# Side-chain replacements in a minibinder against a bacterial STAS/SEC14 domain protein

The surface covered by the binder was a mostly helical, hydrophobic face of a bacterial STAS/SEC14 domain-containing protein. Phenylalanine and tryptophan rings lay there among aliphatic side chains, and a lysine offered a polar point of attachment. The 80-residue minibinder met this face with its second, third and fourth helices.

Target sequence: MIEIIANQPDNILAFTAHGQVTGEDYESVLIPAVEAKLKEHRKIRLLYHLDNDFSGFDAKALWDDTKVGFQHLTAWAKIAVVSNNKWILGATKFFGFIWPCPVKVFDNNHLLEANEWLKA

Starting binder sequence: IQQEIDEALYARLPARIRELLEELIDLLIAVKHGQGDAHAHAERIGELSSDAADEMIEAGVNEAAYRAVTGHIYRSLEAN

All structures and outcomes described here were computed predictions, not laboratory measurements. Each variant made a single replacement in the running best, initially the starting design, and was compared with it.

## 1. Variant S49G

S49G removed the side chain of Ser49, in binder helix 3, which rested against target Ala91 and Phe94. The predicted affinity of this variant, set against the running best, came out far behind.

No reliable bound arrangement emerged. Glycine offers less packing surface and makes a helix more flexible, costs that the starting interface may have been too marginal to absorb.

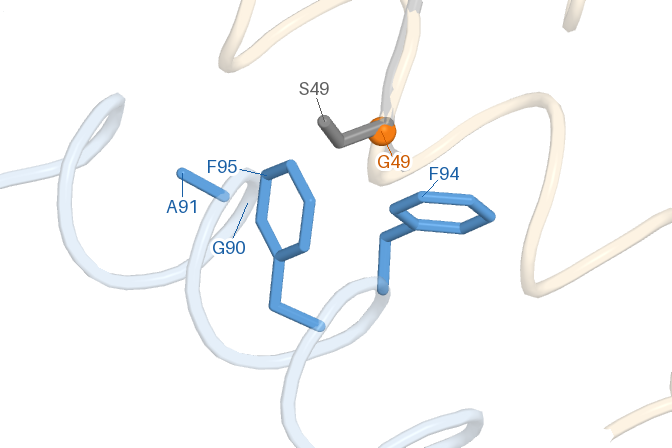
S49G is shown with the old side chain in gray, the new residue in orange, and target Gly90, Ala91, Phe94 and Phe95 in blue. These views use one predicted model apiece and draw its polar contacts as dashes; the discussion ignores those that don't recur across predictions.

## 2. Variant I73V

I73V shortened Ile73, in binder helix 4, which lay against target Phe70 and Phe94. Predicted affinity for the variant fell sharply.

The binder could not be placed with confidence. Valine keeps the branching of isoleucine but has one carbon fewer, so it may have underfilled the space beside these rings.

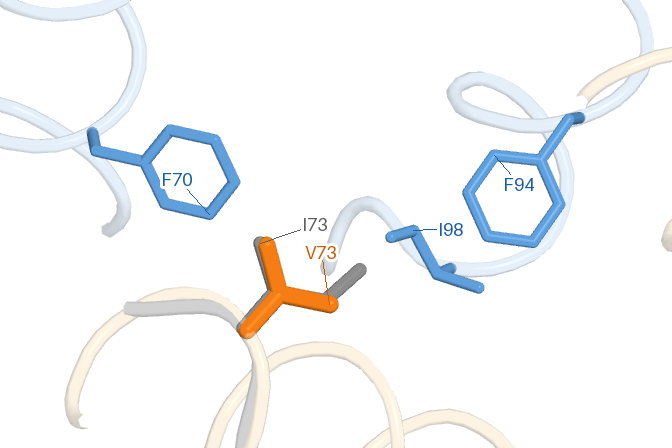
I73V is laid onto the earlier design's pose beside target Phe70, Phe94 and Ile98.

## 3. Variant S49R

S49R put a long, positively charged side chain where binder Ser49 met target Ala91 and Phe94. Its computed effect on binding, judged against the running best, was a large reduction.

The model was too uncertain to assign contacts to the arginine. It probably lacked room so close to the target helix, and burying its charge would have been costly.

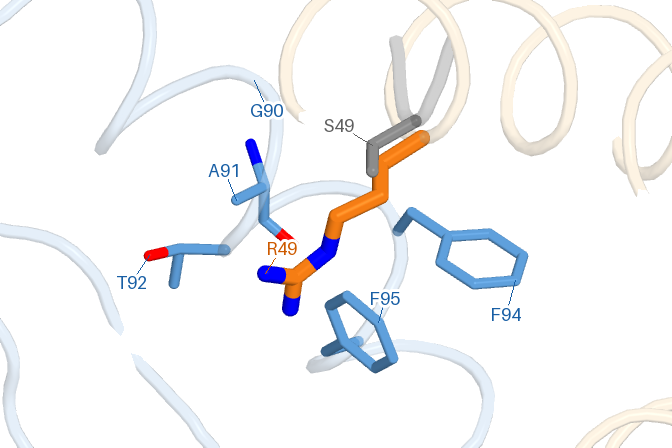
S49R is superimposed on the earlier design's pose, with target Gly90, Ala91, Thr92, Phe94 and Phe95.

## 4. Variant T70F

T70F introduced an aromatic ring into binder helix 4, where Thr70 touched target Leu73 and Ile98 and hydrogen-bonded to the backbone of the latter. The variant showed much poorer predicted binding.

No dependable complex was obtained. Phenylalanine is far bulkier than threonine and has no hydroxyl to offer the target backbone, and either difference could have been responsible.

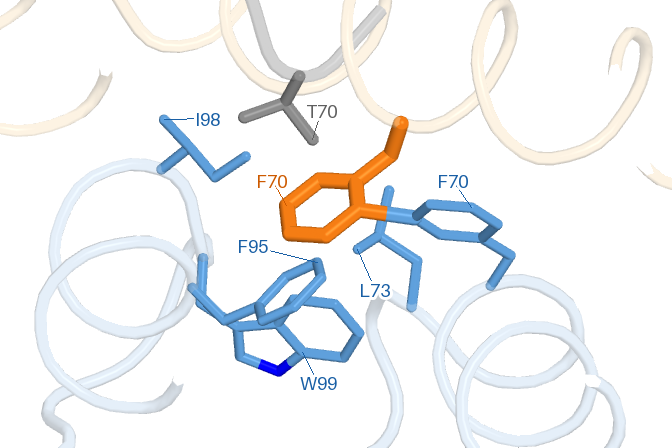
T70F is shown with target Phe70, Leu73, Phe95, Ile98 and Trp99.

## 5. Variant L21F

L21F enlarged Leu21, which reached from binder helix 2 to target Phe94. This variant was expected to bind the target far more weakly.

Its position on the target was unresolved. Several binder side chains already surrounded that target ring, and a rigid phenylalanine may have disrupted their fit.

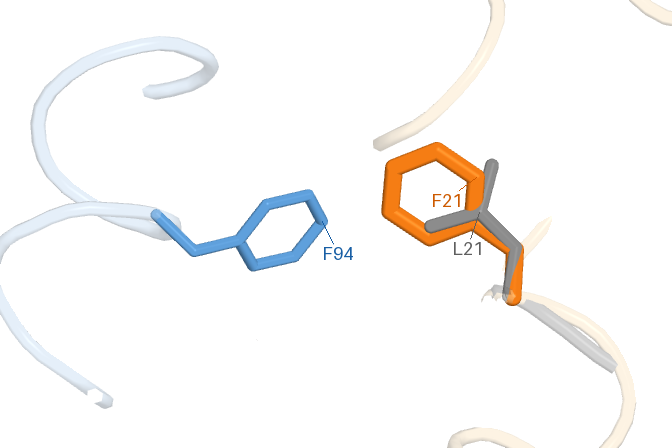
L21F is laid onto the earlier design's pose next to target Phe94.

## 6. Variant A53V

A53V added a branched side chain to binder helix 3, where Ala53 sat against target Lys93, Phe94 and Phe97. The prediction for A53V was a steep drop in binding.

The new contacts could not be established. Alanine favors helices and lets them approach closely, whereas valine plausibly held the two surfaces apart.

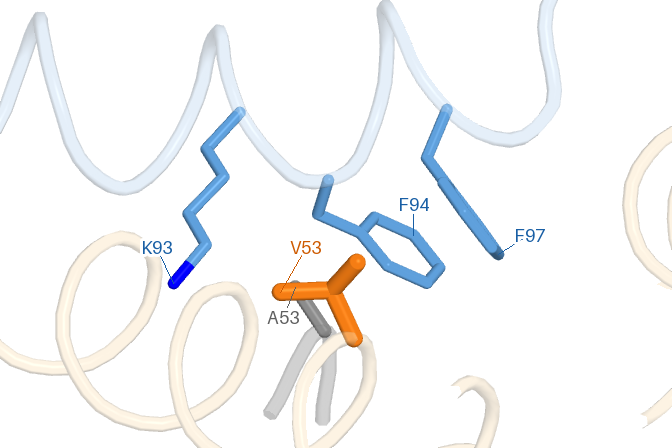
A53V is shown among target Lys93, Phe94 and Phe97.

## 7. Variant A53E

A53E placed a negative charge at binder Ala53, again beside target Lys93, Phe94 and Phe97. The variant's modelled affinity came out far behind that of the running best.

It adopted no trustworthy pose. Although glutamate could in principle pair with the lysine, it would also bring bulk and charge against the rings. Together with the valine result, this suggested a site with little spare room.

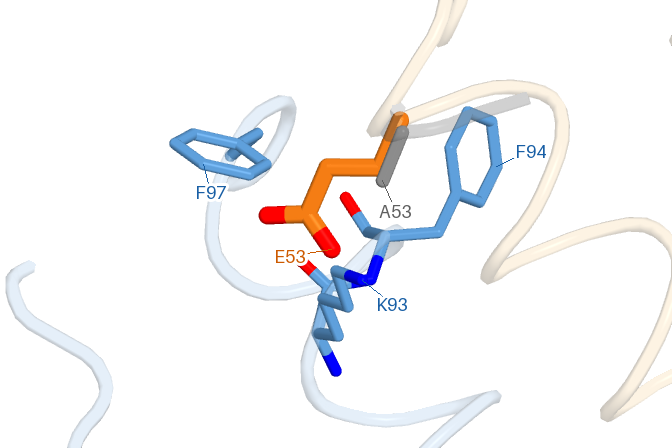
A53E is overlaid on the earlier design's pose, with target Lys93, Phe94 and Phe97.

## 8. Variant L24V

L24V trimmed Leu24, in binder helix 2, which contacted target Phe94. Predicted affinity went down by a wide margin.

The binding geometry was left uncertain. Valine is shorter than leucine and less suited to a helix, so it may have fallen short of the ring or loosened the binder's fold.

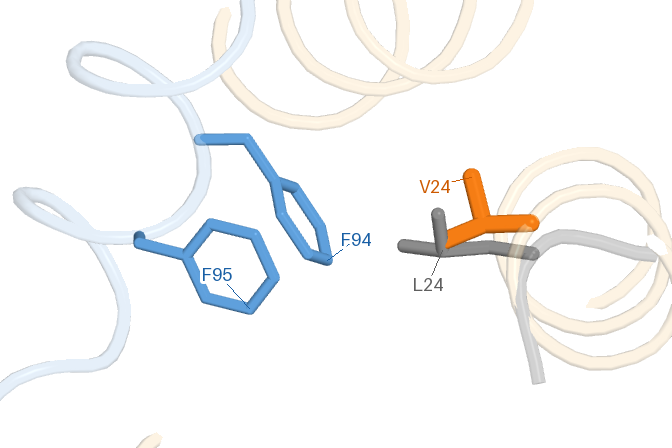
L24V is shown near target Phe94 and Phe95.

## 9. Variant S49M

S49M offered target Ala91 and Phe94 a flexible, nonpolar neighbor in place of binder Ser49. The predicted effect on binding was a severe reduction.

No convincing placement was found. Since uncharged methionine fared as arginine had, size seemed a likelier shared obstacle than charge.

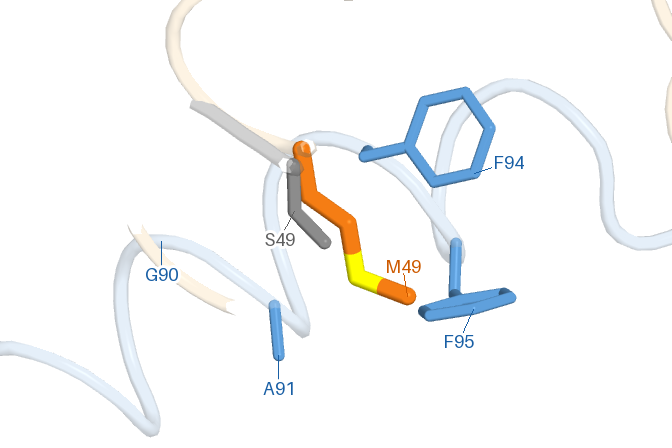
S49M is laid onto the earlier design's pose beside target Gly90, Ala91, Phe94 and Phe95.

## 10. Variant L28S

L28S substituted a small polar residue for Leu28, in binder helix 2, which only grazed target Trp63 and Thr66. The variant showed far poorer computed binding.

The complex could not be modelled reliably, and the leucine's slight target contacts did not explain so large a loss. It may have mattered for holding the binder's own helices together.

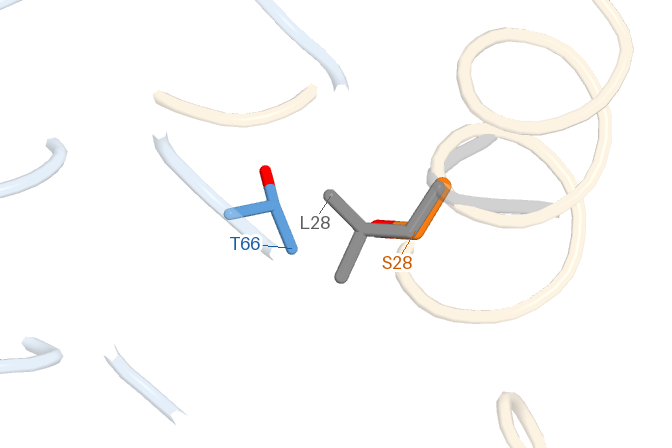
L28S is superimposed on the earlier design's pose near target Thr66.

## 11. Variant D54Q

D54Q neutralized Asp54, in binder helix 3, which formed a salt bridge with target Lys93. This variant was predicted to bind the target much less well.

Its interface remained undefined. Glutamine can form hydrogen bonds but cannot balance the lysine's charge, so loss of the ion pair was a plausible cause.

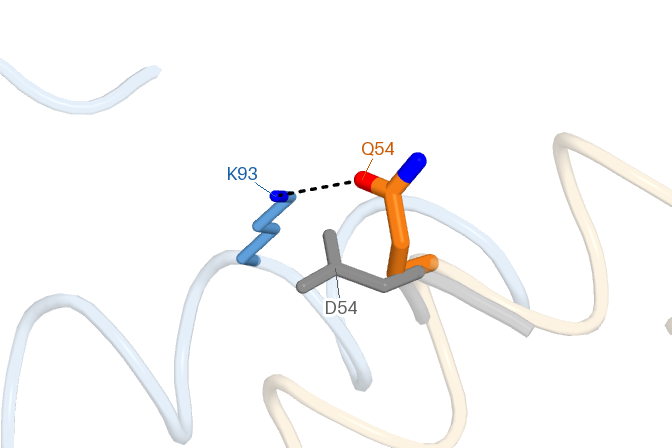
D54Q is shown with target Lys93.

## 12. Variant K32M

K32M removed the charge of Lys32, in binder helix 2, which lay against target Trp63. For K32M, computed binding was heavily down.

No secure pose showed where the methionine went. A lysine's positive charge can interact favorably with a tryptophan ring and is readily solvated, advantages that methionine may have forfeited here.

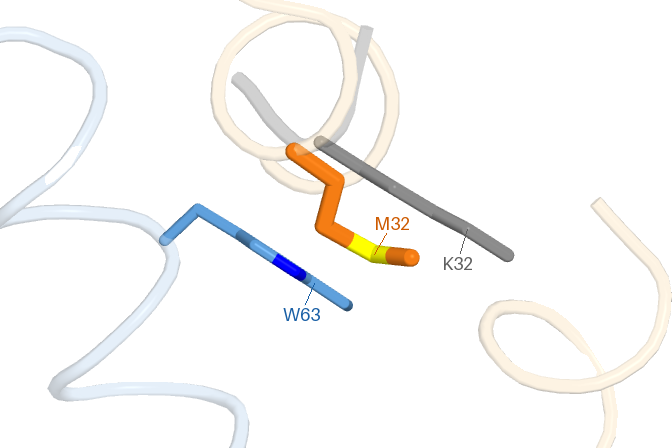
K32M is overlaid on the earlier design's pose beside target Trp63.

## 13. Variant Y74L

Y74L exchanged Tyr74, in binder helix 4, for a smaller aliphatic residue at its contact with target Phe70. The variant's predicted affinity trailed far behind that of the running best, which was still the starting design.

The binder's placement was again doubtful. Leucine may have lacked the reach or the polar tip needed at this position.

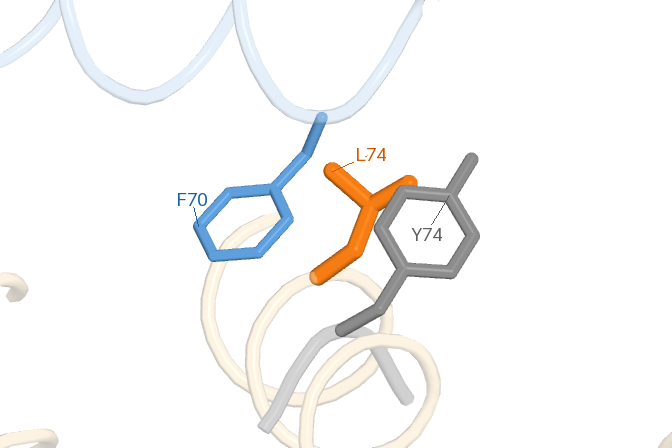
Y74L is shown with target Phe70.

## 14. Variant Y74K

Y74K exchanged the same binder tyrosine, which leaned on target Phe70, for a flexible, charged residue. Predicted affinity went up, and the variant became the running best.

Binder Lys74 kept the packing against target Phe70 and added a hydrogen bond to its backbone. Elsewhere, binder Leu77 reached target Phe70, while target Phe97 gained contact with binder Met56 and lost it with binder Ala53. Lysine probably suited the site because its hydrocarbon stem could pack while its amine reached the backbone, a combination unavailable to leucine.

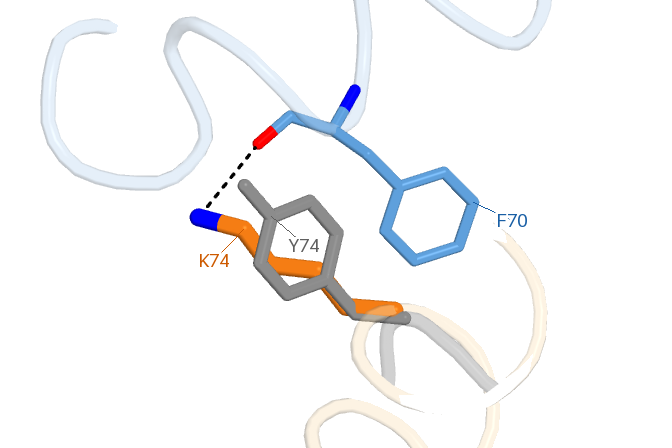
Y74K is shown with target Phe70.

## 15. Variant G71M

G71M added a side chain at Gly71, in binder helix 4, which had no consistent contact with the target. Its modelled effect on binding was an improvement, and it was carried forward with Y74K.

Binder Met71 merely brushed target Leu73, which hardly accounted for the gain. Methionine favors a helix much more than glycine does, so it may have steadied the segment bearing binder Thr70, Ile73 and Lys74.

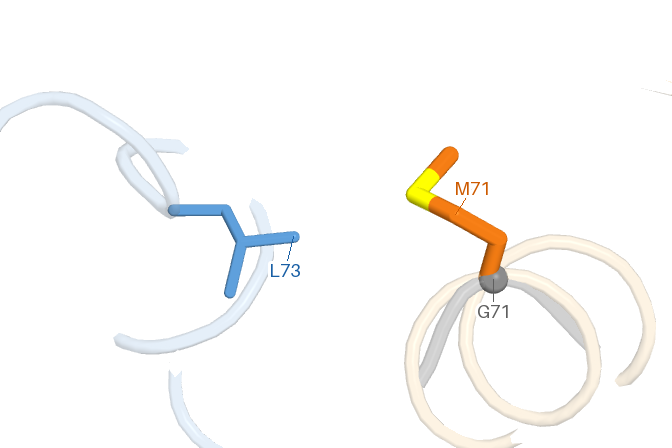
G71M is shown near target Leu73.

## 16. Variant Y66K

Y66K replaced the ring of Tyr66, in binder helix 4, which rested on target Phe97 and Ile98. The variant showed better predicted binding, and Y66K joined Y74K and G71M in the running best.

Binder Lys66 touched the same target residues, and Val61, in a binder loop, now met target Phe97. The slimmer lysine may have preserved the nonpolar contact while letting the loop settle closer.

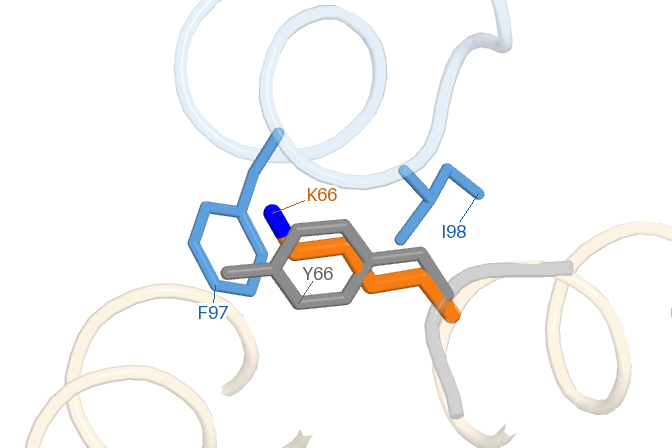
Y66K is shown with target Phe97 and Ile98.

## 17. Variant T70F on the updated design

T70F was applied to the new running best, in which binder Thr70 touched target Leu73 and hydrogen-bonded to the backbone of target Ile98. This variant was expected to bind the target far worse and was not retained.

The new ring contacted target Phe70, Leu73, Ile98, Trp99 and Pro100, and binder Val69 gained contact with target Phe94. However, the threonine's hydrogen bond disappeared, as did that from binder Lys74 to the backbone of target Phe70. Binder Met56 also parted from target Ile98, and binder Leu77 from target Phe70. The ring apparently acted as a wedge, gaining local packing at the expense of the surrounding interface.

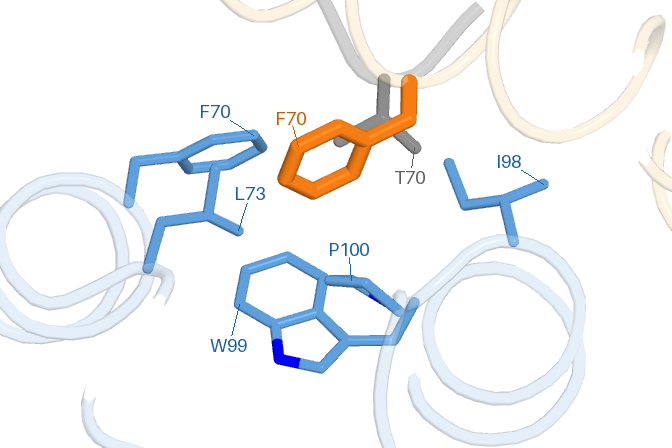
T70F is shown with target Phe70, Leu73, Ile98, Trp99 and Pro100.

## 18. Variant S49G on the updated design

S49G was applied to the same running best, where binder Ser49 still lay against target Ala91 and Phe94. Predicted binding was essentially flat, and the serine was kept.

Binder Gly49 made only glancing contact with target Gly90 and Phe94, and binder Met56 lost its contact with the latter. The contrast with the first variant suggested that the changes in helix 4 let the interface tolerate a loss that the starting design could not.

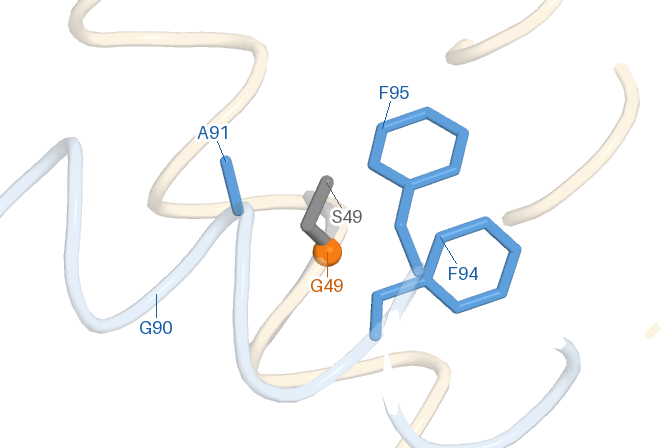
S49G is shown with target Gly90, Ala91, Phe94 and Phe95.

## The resulting design and the target's preferences

The best design overall combined Y66K, G71M and Y74K, all in binder helix 4. Its predicted binding was far better than that of the starting design, and its interface was modelled with confidence.

Final binder sequence: IQQEIDEALYARLPARIRELLEELIDLLIAVKHGQGDAHAHAERIGELSSDAADEMIEAGVNEAAKRAVTMHIKRSLEAN

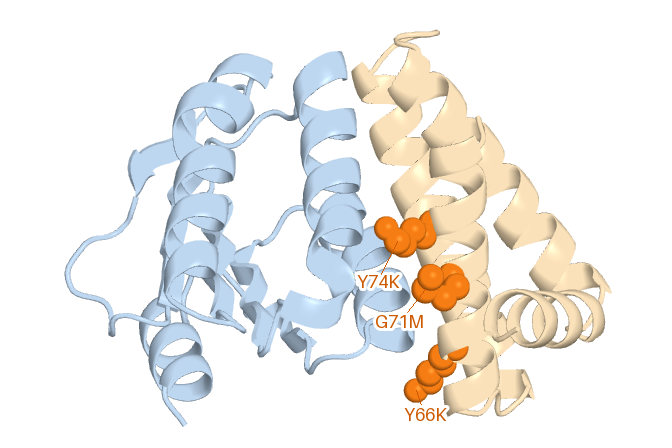
The whole final complex is shown with the target in pale blue, the binder in pale orange, and the side chains that differ from the start as orange spheres.

The predictions favored a closely fitted enclosure around target Phe94, formed by binder Leu21, Leu24, Ser49, Ala52, Ala53, Met56 and Ile73. Leucine was preferred to a ring at binder position 21, and leucine and isoleucine to the shorter valine at 24 and 73, respectively. Positions 49 and 53 called for small side chains, although glycine at 49 was tolerated only in the improved design. Around this center, the predictions favored an acidic binder Asp54 opposite target Lys93, binder Lys32 against target Trp63, and a hydrophobic binder Leu28, perhaps to support the fold.

Along binder helix 4, they favored lysine at 66 against target Phe97 and Ile98, helix-forming methionine at 71, and Thr70 and Lys74 to hydrogen-bond with the target backbone at Ile98 and Phe70, respectively. They argued against added bulk at binder positions 21, 49, 53 and 70, against shortening the aliphatic side chains at 24, 28 and 73, against neutralizing 32 or 54, and against leucine at 74. Even on this aromatic surface, predicted binding appeared to depend more on close fit and well-placed polar groups than on additional hydrophobic contact.